The target was a HicA family addiction module toxin from unclassified Candidatus Rokubacteria: MTPRVPALKPQKVIRTFQNAGYILDHIEGSHYFFTHLRNPAIHFSVPHHSGEMKRSTLAKILKRAKLTLEEFLRHDP

The starting binder was a nanobody (VHH): EVQLVESGGGLVRAGGSLRLSCAASLRNSSLVIRIVGWFRQDPGKEREFVAAIGWSGGATSYPDSVKGRFTISKDNARNAVYLQMNNLKPEDTAVYYCAVIVSGRLTRGKPYYWGQGTQVTVSS

Co-folded model of the target and the binder:
């Protein structure tokens, strides 16, 4: 069963990436920058603005993280 | 050019505490530690992220499974990182690995290193 894409606030997106093993490198302005230990060429940021993140923004971030939506949601309890 | 040595593992009863240590040796002065972390692995499974700390700014990351129970800390002068593990549970049983991301022109495409691992066993 494929889970629905929920509306996600940035803090939940950030926690989900951390649960998936992505590592917070630094914070610059409103952006949280991540990398991955086994593939540090992966670089992406998660904007931390008020309100829910657009689904198109999440999709773009997931592509840069090289992570499918299904894999991502597996780490969001 | 980076060697990582973990220590502090062992056998402890549920509810107990252990402190893991990781000492990094950098043989090239142009290498800069960026992030140090801890991972753990059960046999036959992928390594699970446990904790990480940014070397210059000290930003910490934890998954929900250990948040509130585990604390990562660093000693920049000694190139050392510590994992304080409190209120241990049997599901925390695993081999714990220290890992580091470095930067510098001499790292050439493999800017990460792993230690040998240290066994943590939590009995009920």

The site centered on the target's strand from Ile23 to Ile27. It also took in the strand residue Thr35, the helical Arg15, Gln18 and Asn19, and the loop residues Gly21, Tyr22, Leu37, Arg38, Pro40 and Pro77. Numbering is sequential along each chain and follows no antibody scheme. Every structure and outcome here was computed, and nothing was measured.

Each variant changed nanobody residues in the template, meaning the best design so far. The first template was the starting nanobody, which could not be placed on the target with confidence.

Changing Tyr112 to Ser in CDR3 left the ranking about the same. A small hydroxyl side chain replaced a large aromatic one, but neither version had a reliable binding mode from which to read contacts. The template kept Tyr112.

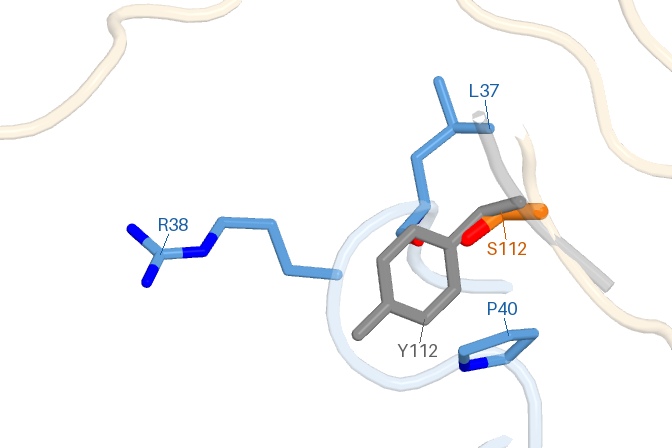
Tyr112 to Ser beside target Leu37, Arg38 and Pro40, with the old side chain gray, the new one orange and target residues blue. These views use one predicted model apiece and draw its polar contacts as dashes; the text counts only contacts that most of the models share.

Ile35 to Leu in CDR1, together with Ser61 to Leu in CDR2, ranked lower. The first moved a side-chain branch and the second replaced a hydroxyl with hydrophobic bulk. With the docking still uncertain, neither could be blamed, and both were dropped.

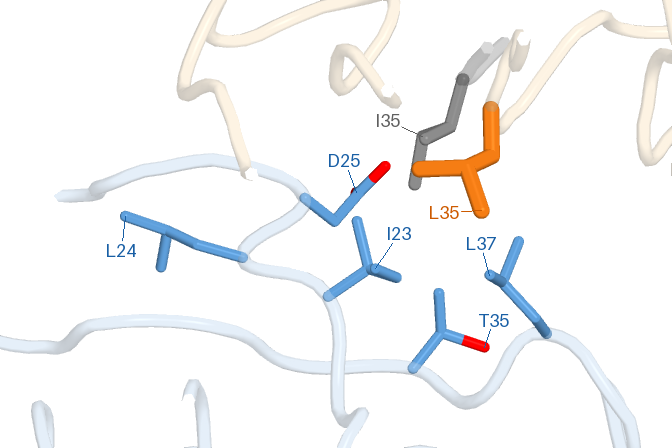
Ile35 to Leu, with target Ile23, Leu24, Asp25, Thr35 and Leu37.

The CDR3 pair Ala99 to Met and Ile101 to Val was computed to be unfavorable. One nonpolar side chain grew and the other shrank, but there was no dependable interface to explain the result. Neither was kept.

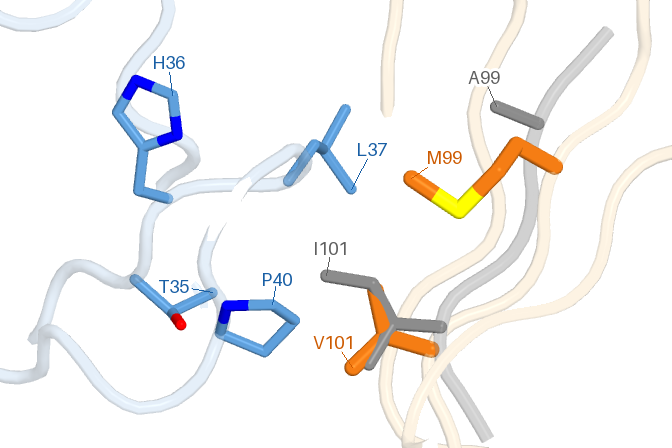
Ala99 to Met and Ile101 to Val, with target Thr35, His36, Leu37 and Pro40.

A variant combining Ile35 to Lys with Tyr112 to Trp ranked worse. It put a charge at an aliphatic position in CDR1 and a larger ring in CDR3. Its placement remained unresolved, and the template stood.

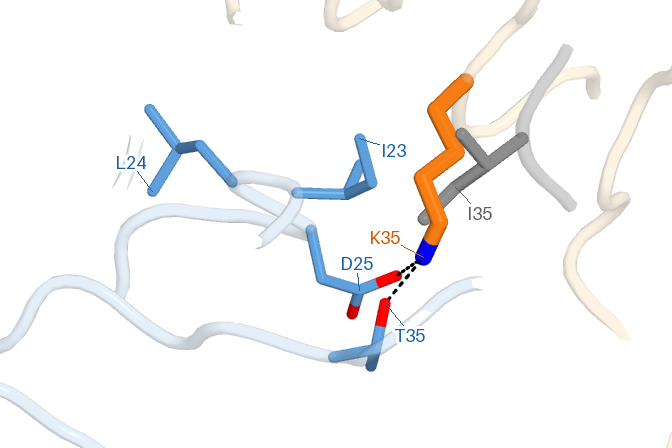
Ile35 to Lys, with target Ile23, Leu24, Asp25 and Thr35.

Arg34 to Lys in CDR1, made alongside Ser61 to Asp, was expected to reduce affinity. Position 34 stayed positive but lost its guanidinium group, while position 61 became negative. No trustworthy contacts showed which mattered, and the pair was discarded.

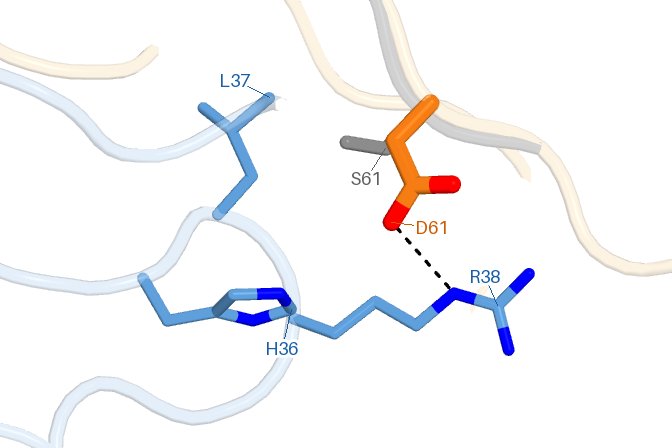
Ser61 to Asp near target His36, Leu37 and Arg38, with the old binder laid onto the new pose.

On its own, Arg34 to Pro ranked lower. Proline removes the charge and restricts the backbone, and either effect might have hurt CDR1, though the complex was too uncertain to tell. Arg34 stayed.

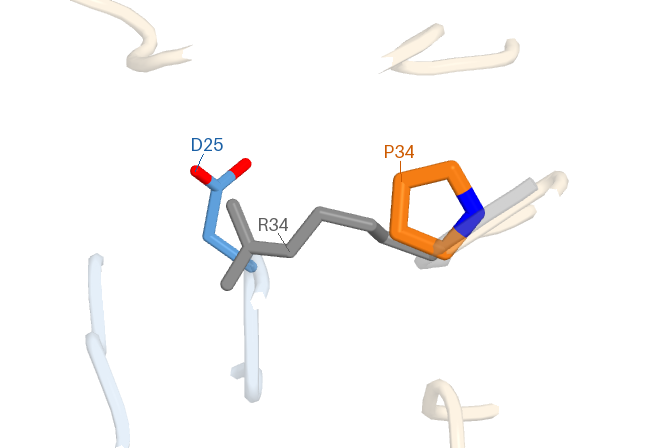
Arg34 to Pro near target Asp25, with the old binder superposed on the new pose.

Ala59 to Leu in CDR2, combined with Tyr112 to Ser, was predicted to stabilize the complex. The nanobody now took a well-defined position. Its Leu59 lay against target Leu24, His26 and Ile27, and its Ser112 hydrogen-bonded to the backbone of target Leu37. Since Ser112 alone had made no difference, the gain probably depended on Leu59, whose branched side chain can cover nonpolar strand surface beyond an alanine's reach. The serine may still have helped in combination. Both changes entered the template.

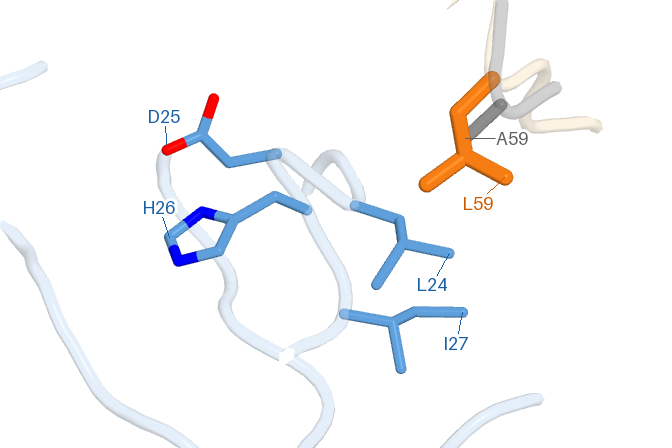
Ala59 to Leu, with target Leu24, Asp25, His26 and Ile27.

Ser61 to Asp, made alone on this template, ranked far lower. The serine had formed a hydrogen bond to the backbone of target Leu24, and with aspartate the nanobody no longer docked convincingly. A likely reason is that a carboxylate cannot donate a hydrogen bond as a hydroxyl can, and is costly to bury against a strand. Ser61 was retained.

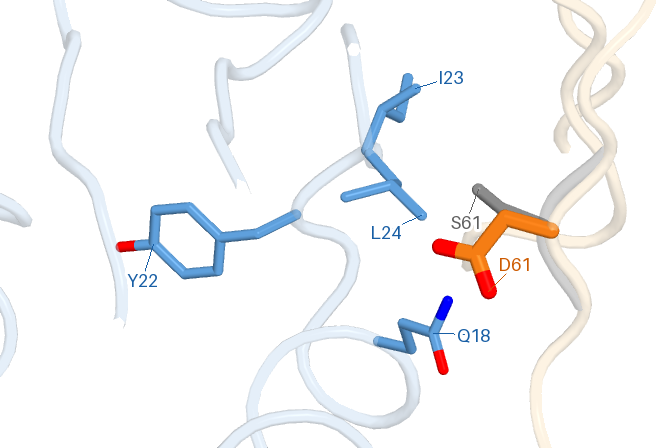
Ser61 to Asp near target Gln18, Tyr22, Ile23 and Leu24, with the variant laid onto the earlier design's pose.

Gly104 to Asp in CDR3 was computed to be roughly neutral. Neither residue touched the target consistently, which may be why the added charge was tolerated. The change was not carried forward.

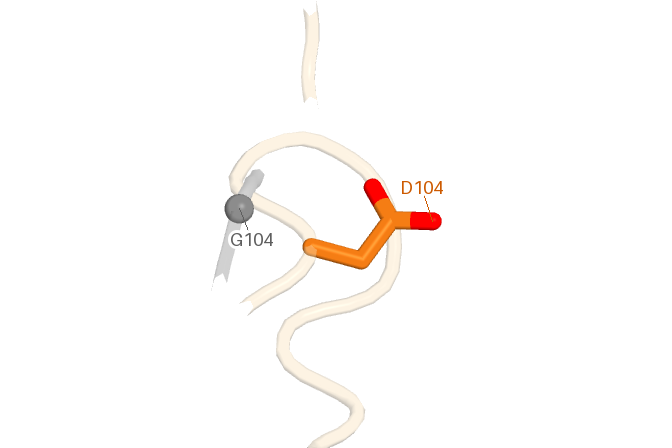
Gly104 to Asp, with no target residue close enough to be drawn.

Pairing Ile35 to Leu with Leu59 to Met was predicted to destabilize the complex. In the template, Ile35 rested on target Ile23 and Asp25, while Leu59 covered target Leu24, His26 and Ile27. The variant lost that defined binding mode. Both replacements were still hydrophobic, which suggested that shape mattered along this strand, although their effects could not be separated. The template was unchanged.

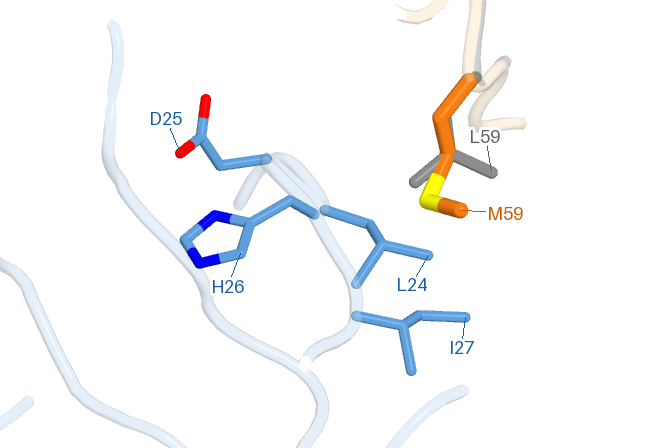
Leu59 to Met, with target Leu24, Asp25, His26 and Ile27.

Gly54 to Ala in CDR2 ranked far higher. Glycine had made no lasting contact, whereas alanine packed against target Asp25. The methyl group plausibly filled a small gap over the strand, and it may also have steadied CDR2, since alanine allows fewer backbone conformations than glycine. Ala54 joined the template.

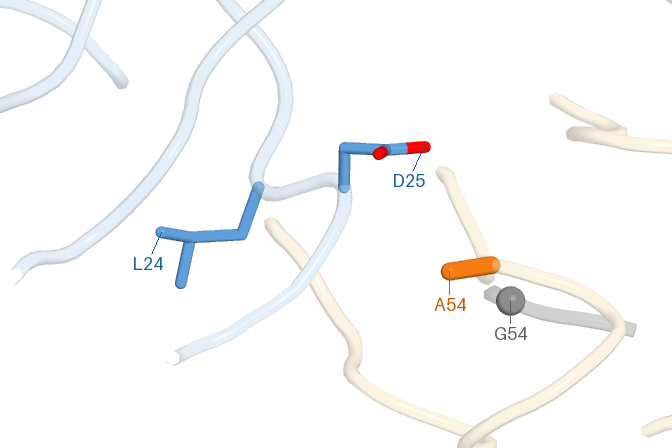
Gly54 to Ala, with target Leu24 and Asp25.

Ile101 to Leu and Pro111 to Lys, both in CDR3, were together expected to enhance affinity. Leu101 met target Leu37 and Pro40 just as isoleucine had, and position 111 had no persistent partner before or after, so the contacts did not explain the gain. Leucine may have fitted the nonpolar loop better, or losing the proline may have relaxed CDR3. Both were carried forward.

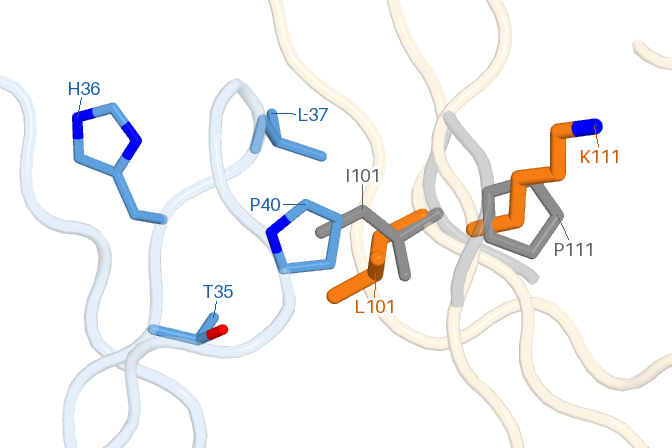
Ile101 to Leu and Pro111 to Lys, with target Thr35, His36, Leu37 and Pro40.

With Ser103 to Thr and Gly109 to Glu, the design ranked about level with the template. Neither CDR3 position engaged the target steadily in either form. The nanobody's Lys110 came to lie against target Pro40, with no evident net benefit, and the changes were left out.

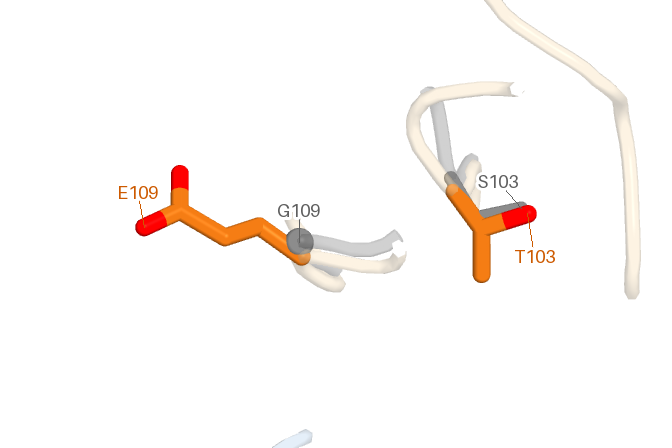
Ser103 to Thr and Gly109 to Glu, with no target residue near enough to be shown.

Ile35 to Val made essentially no difference to the ranking. Isoleucine had reached target Ile23, Asp25 and Leu37, while the shorter valine held only Ile23. Nearby, nanobody Ala99 and Ser112 began to pack against target Leu37, and nanobody Leu101 traded that residue for target Thr35. This repacking may have offset the loss. The template kept Ile35.

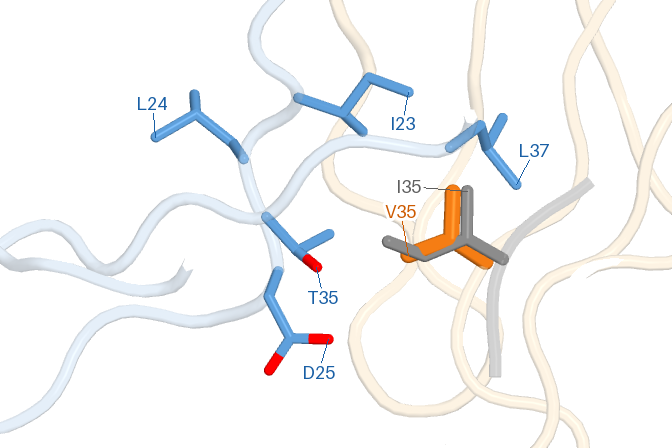
Ile35 to Val, with target Ile23, Leu24, Asp25, Thr35 and Leu37.

Leu59 to Asn with Ser112 to Ile was computed to be unfavorable. The polar Asn59 still touched target Leu24 but gave up His26 and Ile27. Ile112, lacking a hydroxyl, leaned on target Leu37 instead of bonding to its backbone. Nanobody Ile35 also lost target Asp25, while nanobody Lys110 gained target Pro40. Poorer coverage of the strand, the missing hydrogen bond or both could have been responsible. Neither change was adopted.

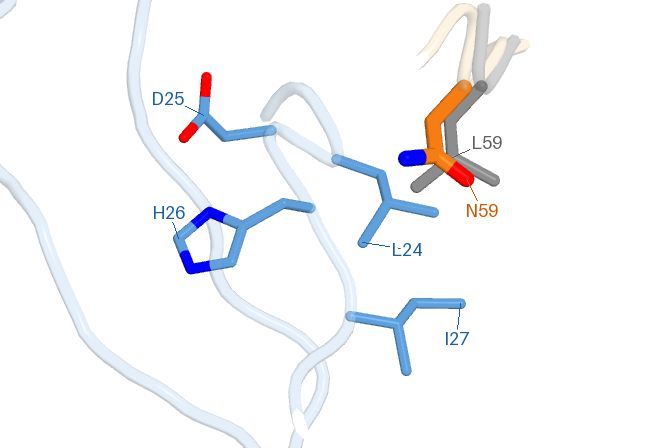
Leu59 to Asn, with target Leu24, Asp25, His26 and Ile27.

Ile35 to Val together with Ala54 to Tyr ranked far worse. Val35 again held only target Ile23. In place of alanine's contact with target Asp25, Tyr54 packed against target Ile23 and Leu24 and hydrogen-bonded to the Leu24 backbone, and nanobody Glu46 gained a salt bridge to target Arg38. However, nanobody Phe49 lost target Ile23, and nanobody Leu59 lost target Leu24 and His26. Because Val35 alone had been neutral, the tyrosine was the likely cause, its bulky ring apparently displacing packing worth more than the new contacts. The variant was set aside.

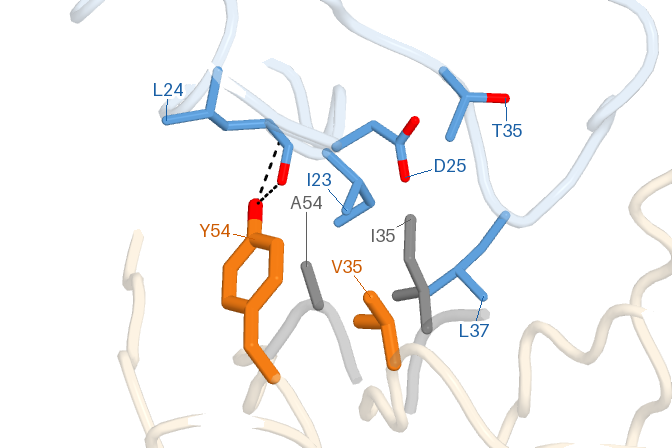
Ile35 to Val and Ala54 to Tyr, with target Ile23, Leu24, Asp25, Thr35 and Leu37.

The best design overall carried Gly54 to Ala, Ala59 to Leu, Ile101 to Leu, Pro111 to Lys and Tyr112 to Ser. It ranked far higher than the start, and its interface was predicted with confidence.

Its sequence was: EVQLVESGGGLVRAGGSLRLSCAASLRNSSLVIRIVGWFRQDPGKEREFVAAIAWSGGLTSYPDSVKGRFTISKDNARNAVYLQMNNLKPEDTAVYYCAVLVSGRLTRGKKSYWGQGTQVTVSS

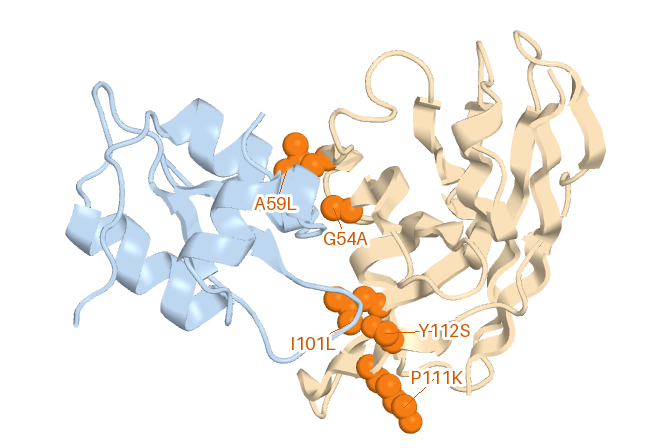
The final complex, with the target pale blue, the nanobody pale orange and side chains that differ from the start as orange spheres.

The predictions favored a binder that covered the target's Ile23 to Ile27 strand with closely fitting side chains. In CDR2, that meant a small alanine at 54 against target Asp25, a leucine at 59 across target Leu24, His26 and Ile27, and a serine at 61 bonding to the target's Leu24 backbone. In CDR1, isoleucine or valine at 35 packed against target Ile23, as did nanobody Phe49 and Ala52, while nanobody Arg34 formed a salt bridge with target Asp25.

The target's loop was met mainly by nonpolar groups, with nanobody Leu101 on its Leu37 and Pro40, and framework Phe39 and Trp114 on its Leu37 and Arg38, respectively. Nanobody Ser112 added a hydrogen bond to the loop's backbone. At the helix, framework Asp64 paired with target Arg15 and hydrogen-bonded to target Asn19, although nanobody Lys67 brought a like charge near that arginine. The framework positions and Ala52 were never varied, so their importance was untested.

Changes at nanobody positions 103, 104 and 109, which made no steady contact, offered no predicted gain. The predictions argued against aspartate at 61, proline at 34 and, most likely, a bulky ring at 54. Less certainly, since these came only in paired changes, they also disfavored methionine or asparagine at 59 and leucine or lysine at 35.